Substitutions in a minibinder against a DUF302 protein

The target was a DUF302 domain-containing protein from a Candidatus Woesearchaeota archaeon.

Target sequence: MLQQQQMIEWTKLYIQSKDAFLKEIQNLSQNEEWHLIANLKNGTRRLYLAQEHLNTEILLPKLGTEPVFVIVNNSKQSFNELVDHWNELKTFPKLCIVFVNPDSDLEKKWLIYPYTHDRISDPQSLKLGLKTLFETVRETK

Starting binder sequence: MSAEEIMRRLREEEDHITEGDNFEDDLEALFVFAMAILAAEPGSTRREIEEFERELRAFLERLRERKRQ

Predicted complex (target, then binder):
């Protein structure tokens, strides 16, 4: 399981890897509210929050209209939090939650966009789909 | 959910997916999720899953082409 600072470092590498060819990002910054901010050349931003386990009580008040990426360990606790609060999370079209385990010998991350994934599923299929995604990455304790 | 219904809903979300801020990762996540929900459906045959995969890959490639324009 990654500690918060390790998750921030992982996220920086992830952002830089993706931006290597598109070069959309002007700079990376941070403040008291967001662990990383990608300031884009077009004047918009992407906001990043690292949580050792998904905590919707902290997350939900911070969500608005800007793209938000939440990086969490691929733990059962985080998975259960996602499922238990799905109805609230799915109302934010630009919210992405990234579950990570760099030590996985399978996939090392999986992503979920609750708004979009809810719209292409029904209640029964959603639970099965989420469980399958969770199992693509090795669980953190 | 049937393969037809999943594809129908994906097509309804085409504009939202194309306008996303993390397009390529979005497509990968959608592919894995859509395959997972069909594969978990009781009664899905190997042939149905293979046909769905082809249709899904074609849909995602069309979105990539749309994004480049």
């Amino acid at each position: 399981m990654l500690q918060q600072q390790q998750m921030i470092e992982w996220t920086k590498l992830y952002i830089q890897s993706k931006d290597a060819f598109l070069k959309e990002i002007q700079n990376l910054s941070q403040n008291e509210e967001w662990h990383l901010i990608a300031n884009l050349k077009n004047g918009t931003r992407r906001l990043y929050l690292a949580q050792e386990h998904l905590n919707t009580e902290i997350l939900l008040p911070k969500l608005g209209t800007e793209p938000v990426f939440v990086i969490v360990n691929n733990s059962k606790q985080s998975f259960n939090e996602l499922v238990d609060h799905w109805n609230e999370l799915k109302t934010f079209p630009k919210l992405c939650i990234v579950f990570v385990n760099p030590d996985s010998d399978l996939e090392k991350k999986w992503l979920i966009y609750p708004y979009t994934h809810d719209r292409i599923s029904d209640p029964q299929s959603l639970k099965l789909g989420l469980k399958t995604l969770f199992e693509t990455v090795r669980e953190t304790k | 959910m049937s393969a037809e219904e999943i594809m129908r809903r994906l097509r309804e979300e085409e504009d939202h997916i194309t306008e996303g801020d993390n397009f390529e990762d979005d497509l990968e996540a959608l592919f894995v999720f859509a395959m997972a929900i069909l594969a978990a459906e009781p009664g899905s045959t190997r042939r149905e899953i293979e046909e769905f995969e082809r249709e899904l890959r074609a849909f995602l490639e069309r979105l990539r082409e749309r994004k480049r324009q």

All structures and binding changes described here were computed by a prediction model, and none was measured.

The first mutant, I6→H/L10→F/A29→L, was predicted to form a far looser complex than the starting binder. In the binder's first helix, H6 hydrogen-bonded to the backbone of target I120, and F10 lay against I120 as the leucine had. In its second helix, A29 had touched only target L111, whereas leucine also reached W110 and L133. The added bulk may have spoiled the fit despite these new contacts, and the starting binder remained the working design.

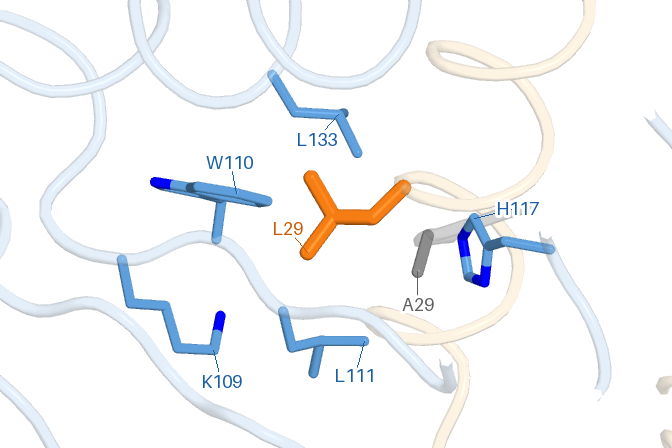
Binder A29→L beside target W110, L111 and L133, with the old side chain gray, the new one orange and target residues blue. Dashes in these pictures mark polar contacts in a single prediction; the description keeps to bonds found in a majority of the models.

For R9→F/F33→Y, the predicted change in binding was a decrease. Binder F9 lay against target R119 and I120 but lacked arginine's hydrogen bond to the S121 backbone. Binder Y33 kept most of the phenylalanine's neighbors, bonding to target S121 while losing L126. A hydroxyl may be a poor bargain in that largely nonpolar pocket.

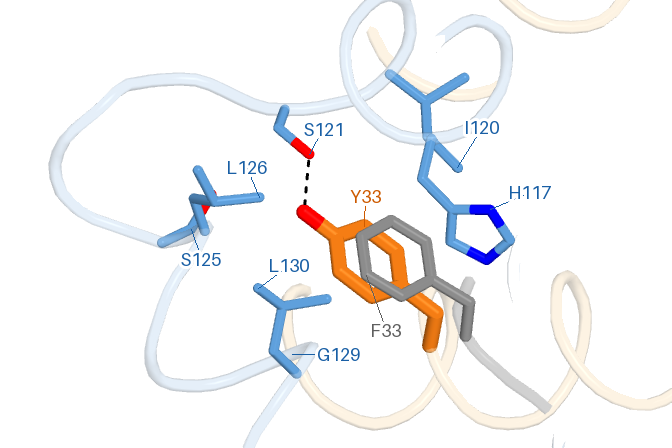
Binder F33→Y among target H117, I120, S121 and L126.

The binder was next changed by L10→K/E13→R/F33→L/I37→S, and modelled binding was severely impaired. The mutant could not be placed reliably, so only the old contacts offered clues. Binder L10 had covered target I120, and binder E13 had paired with target R119. Positive charges would plausibly suit neither site, while the other two substitutions shrank nonpolar side chains on the second helix.

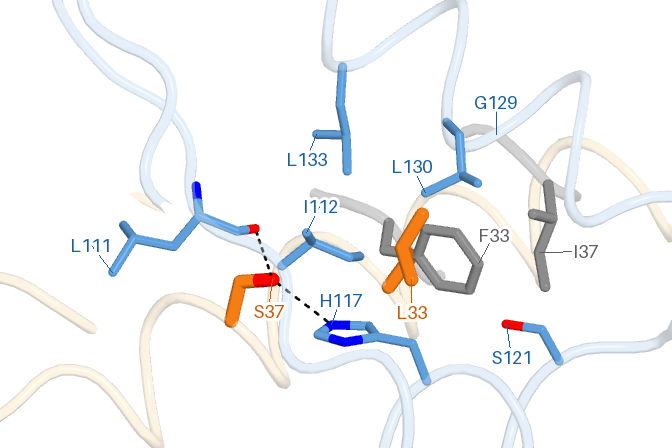
Binder F33→L/I37→S with target H117, S121, G129 and L133.

With D21→L/D25→N/A29→L/A40→S, the complex was expected to be looser. The binder shifted: its loop residue 21 left target R46 and P67 for Y113, and its residue 25 exchanged a hydrogen bond to target Y14 and a salt bridge to K18 for a hydrogen bond to K109. Binder L29 met target W110 and L133, and binder S40 met S125 instead of L128. Removing two acids near basic target residues may have contributed.

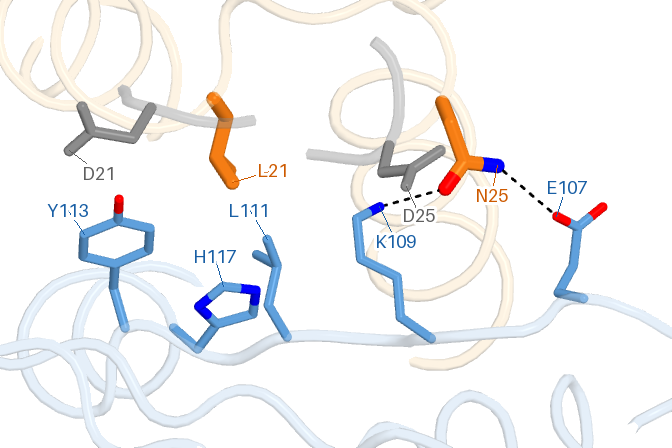
Binder D21→L/D25→N near target K109, L111 and Y113, with the old binder laid onto the new pose.

Computed binding decreased with M1→R/D26→G/I37→T/A40→E. The binder's terminal methionine had spread over target I120, S121, D122 and S125, whereas arginine engaged only D122, through a salt bridge. Binder G26 lost the aspartate's hydrogen bond and packing with target Y113. Since binder T37 and E40 kept their target partners, S125 and L128, the clearer losses lay at positions 1 and 26.

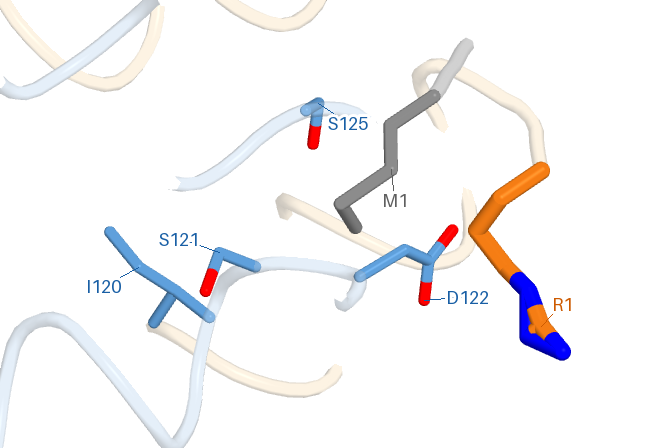
Binder M1→R beside target I120, S121, D122 and S125.

Introducing M1→R/I37→N/A40→I brought a large predicted impairment. Binder R1 again paired with target D122, binder N37 added a hydrogen bond to target S125, and binder I40 reached target Q124 and S125 as well as L128. Those gains may not have repaid the loss of nonpolar side chains at 1 and 37, or of hydrogen bonds elsewhere to target R46 and Y113.

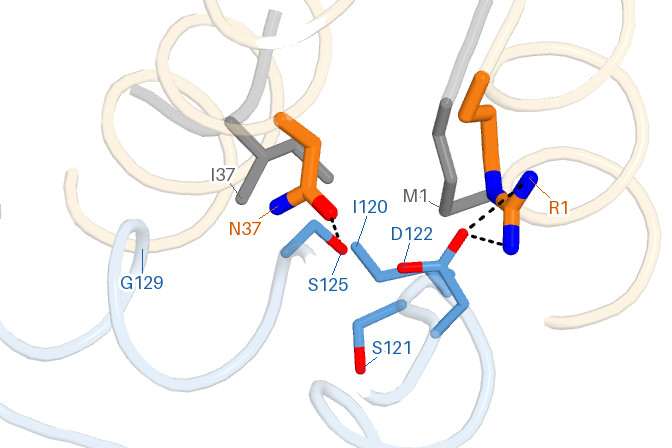
Binder M1→R/I37→N near target S121, D122 and S125.

The binder bearing M1→R/D21→E/F33→I/I37→S gave a looser predicted complex. Its R1 and E21 formed salt bridges with target D122 and R46, respectively. However, binder I33 lost target S121 and L126 while picking up I112, and binder S37 only grazed the surface around target S125. New ion pairs apparently could not offset thinner packing along the second helix.

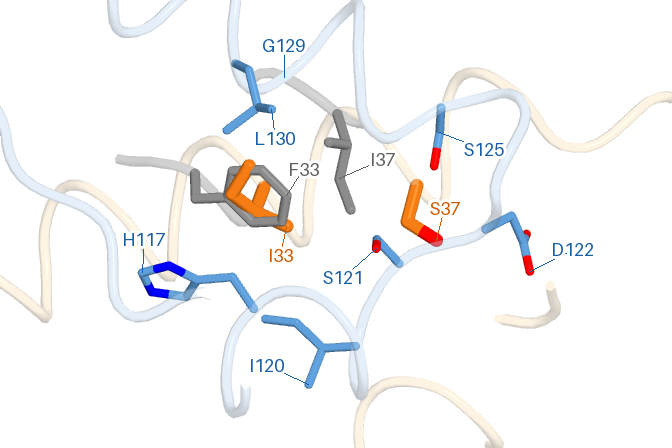
Binder F33→I/I37→S among target H117, I120, S121 and S125.

For H16→M/A29→G, the predicted change in binding was an increase, and this mutant became the working design. Binder H16 had rested on target P93 and Y115 and bonded to T116, but methionine merely brushed all three. Binder G29 gave up alanine's contact with target L111. These local losses did not explain the gain. Possibly the binder's loop settled better, since its D21 now met target F69, and its N22 touched target L111 and made a backbone hydrogen bond to Y113.

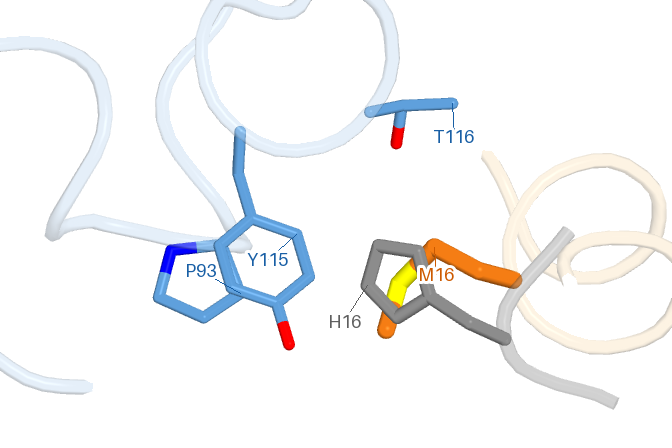
Binder H16→M beside target P93, Y115 and T116.

That design was changed by D21→W/N22→M/G29→M/F33→L, and a large impairment of modelled binding followed. Binder W21 lost the salt bridge that aspartate now made with target R46, and binder M22 lost the hydrogen bond to target Y113. Binder M29 pressed against target W110 and L111, while binder L33 fell short of target S121, L126 and L130. Lost loop bonds and an underfilled pocket were both plausible causes.

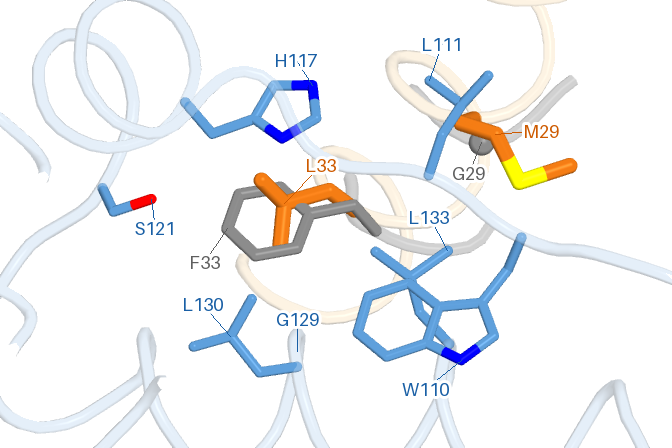
Binder F33→L/G29→M with target W110, L111, H117 and L133.

The complex with M1→A/R9→E/N22→T/D26→T was predicted to be looser than with the working design. Binder A1 traded methionine's packing for a backbone hydrogen bond to target D122, and binder E9 paired with target R119 but released the S121 backbone. Binder T22 touched target F69 and L111 and still bonded to Y113, whereas binder T26 lost L111. Reduced packing at 1 and 26 may have outweighed the new polar contacts.

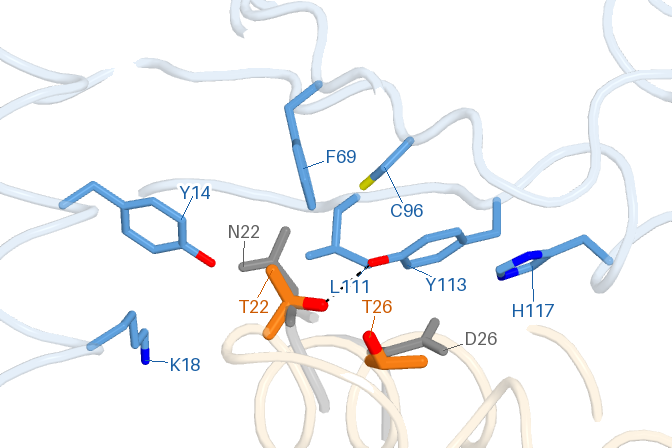
Binder N22→T/D26→T near target F69, L111 and Y113.

Computed binding increased with M16→L/D26→L/A40→N, and all three substitutions were carried forward. Binder L16 settled on target Y115, which methionine had only skimmed, and binder N40 stayed on target L128. Binder L26 kept the aspartate's target neighbors, L111 and Y113. Leucine should suit that aliphatic and aromatic surface better than a carboxylate, which is costly to strip of water, although its effect was not isolated.

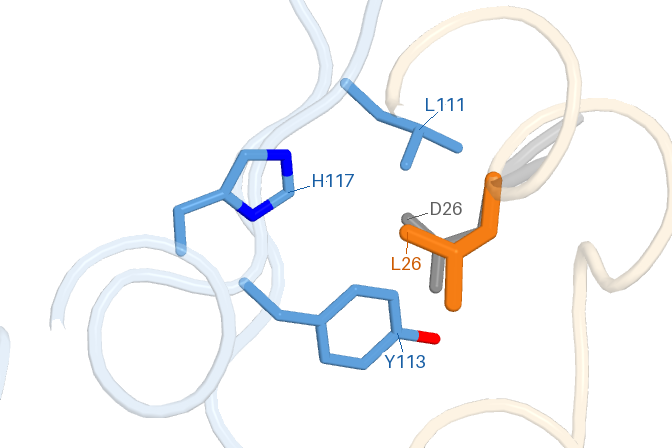
Binder D26→L against target L111, Y113 and H117.

The new working design received M1→L/R9→Y, which impaired predicted binding. Binder L1 kept target S121 and D122 but no longer reached I120. Binder Y9 stayed on I120 without arginine's hydrogen bond to the target S121 backbone. Phenylalanine and glutamate had forfeited the same bond, which suggested that it was worth keeping.

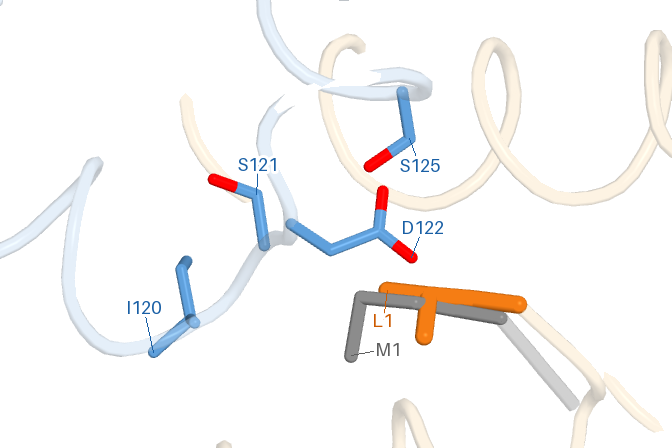
Binder M1→L beside target I120, S121 and D122.

With L10→K/L26→K, the complex was expected to be far looser, and no trustworthy arrangement of the two chains emerged. Binder L10 had covered target I120, and binder L26 had covered target L111 and Y113. Lysines would bring charge to both hydrophobic patches, a likely reason for the result. The earlier mutant containing L10→K had also lacked a reliable placement.

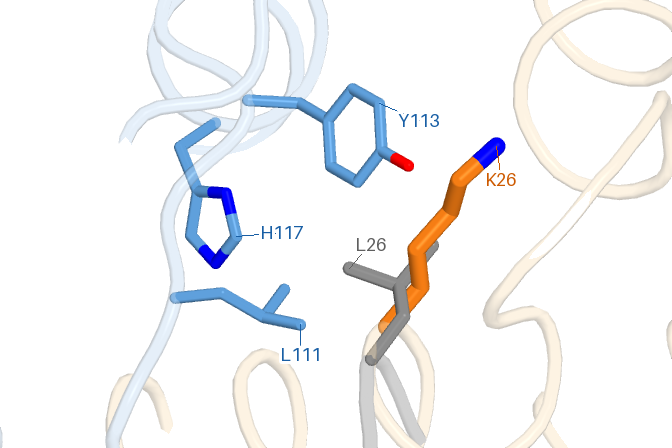
Binder L26→K with target L111, Y113 and H117.

For N22→Q/D25→Q/F33→A, the computed change in binding was a large decrease. Binder Q22 lost asparagine's contacts with target Y14 and L111. Binder Q25 still bonded to Y14 but lacked the salt bridge that aspartate by then made with target K109. Binder A33 scarcely reached target H117 and L133, vacating the pocket that the phenyl ring had filled, which was probably costly.

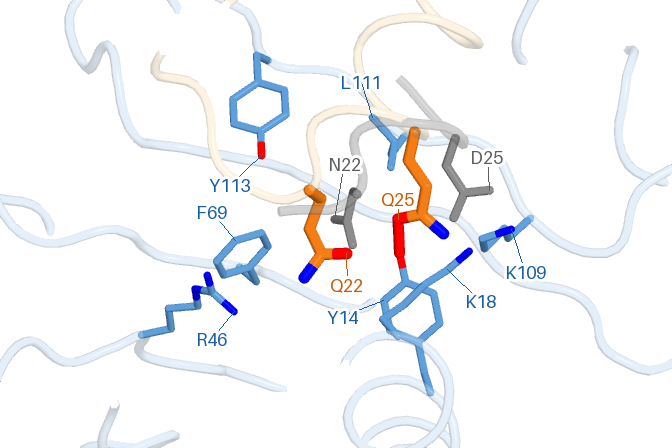
Binder N22→Q/D25→Q among target Y14, K18, K109 and L111.

Changing the binder by E13→W/V32→L/A36→E/I37→A greatly impaired modelled binding. Binder W13 lay against target R119 without the former salt bridge, and binder L32 stayed on target L133. Binder E36 gained a hydrogen bond to target T132, while binder A37 largely withdrew from target S121 and S125. The unchanged binder F33 lost target I120 and L133, suggesting that the second helix sat less snugly.

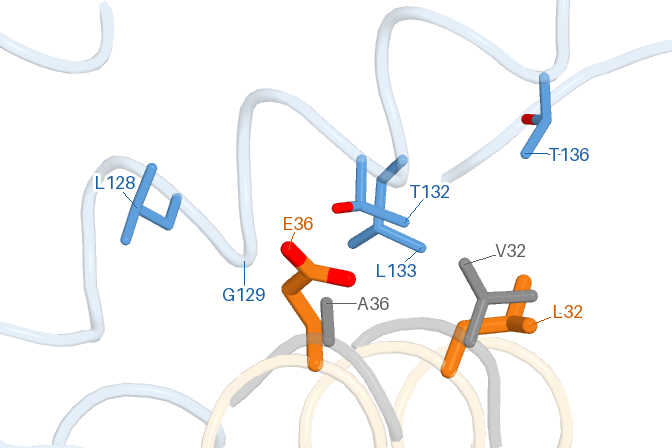
Binder A36→E/V32→L beside target L128, T132 and L133.

The binder bearing G20→H/N22→T/D25→E/I37→L was predicted to form a tighter complex and became the working design. Its G20 had lacked a steady partner, but histidine lay against target Y113 and hydrogen-bonded to T116. Binder T22 bonded to target Y113 instead of Y14. The longer binder E25 kept the bonds to target Y14 and K109 and added packing against Y14, while binder L37 preserved contact with target S121 and S125. Fuller engagement in and around the loop probably helped, though no single substitution could be credited.

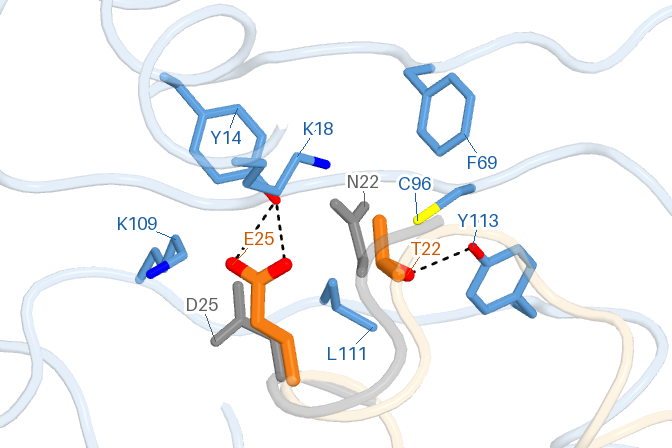
Binder D25→E/N22→T among target Y14, K109, L111 and Y113.

Predicted binding fell sharply with M1→H/D21→Q/A36→N/N40→Y. Binder H1 bonded to target D122 but left I120 and S121, and the neutral binder Q21 lost the salt bridge to target R46. Binder N36 bonded to target T132 while losing L128. Binder Y40 kept L128 but gave up asparagine's contact with target S125 and its hydrogen bond to the Q124 backbone. These scattered losses may have added up.

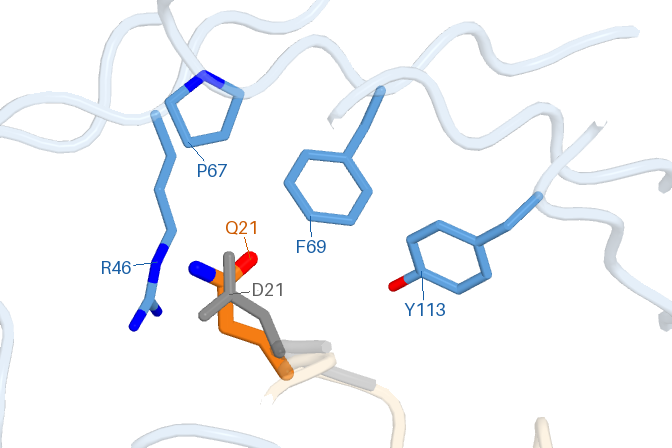
Binder D21→Q near target R46, P67 and F69.

The binder was changed by M1→F/D21→E, and the expected result was weaker binding. Binder F1 missed target I120, which methionine had reached. Binder E21 reproduced the aspartate's contacts with target R46 and F69, including the salt bridge, but the neighboring binder H20 lost its packing against target T116. Either the lost terminal contact or a disturbed loop could have been responsible.

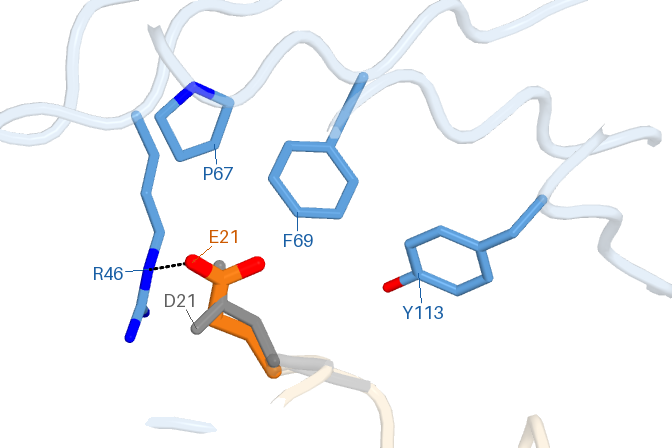
Binder D21→E near target R46, F69 and Y113.

The best design overall carried H16→L/G20→H/N22→T/D25→E/D26→L/A29→G/I37→L/A40→N. It was predicted to bind far better than the starting binder, with a confidently modelled interface.

Final binder sequence: MSAEEIMRRLREEEDLITEHDTFEELLEGLFVFAMALLANEPGSTRREIEEFERELRAFLERLRERKRQ

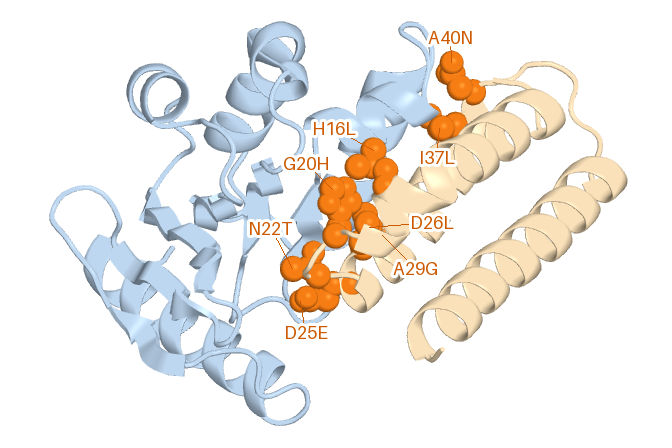
The whole final complex, with the target pale blue, the binder pale orange and side chains that differ from the start as orange spheres.

Because substitutions always came in groups, the preferences at single positions remained inferences. The predictions favored a hydrophobic center, with binder F33 in the pocket lined by target H117, I120, S121, L126, G129, L130 and L133. Around it they favored binder leucines at 10 against target I120, at 16 against Y115, at 26 against L111 and Y113, and at 37 against S121 and S125. A flexible methionine at binder position 1 reached target I120, and small residues at binder positions 29 and 36 seemed to let the second helix lie close.

At the rim, the predictions favored binder acids facing target bases: E13 with R119, D21 with R46 and E25 with K109. They also favored hydrogen bonds from binder R9 and N40 to the target backbone, and from binder H20 and T22 to target T116 and Y113. They argued against replacing binder F33, putting lysine on the hydrophobic patches, enlarging 29 or 36, making 37 small or polar, and removing those acids. An extra hydrogen bond or salt bridge did not reliably improve predicted binding when nonpolar packing was given up along the way.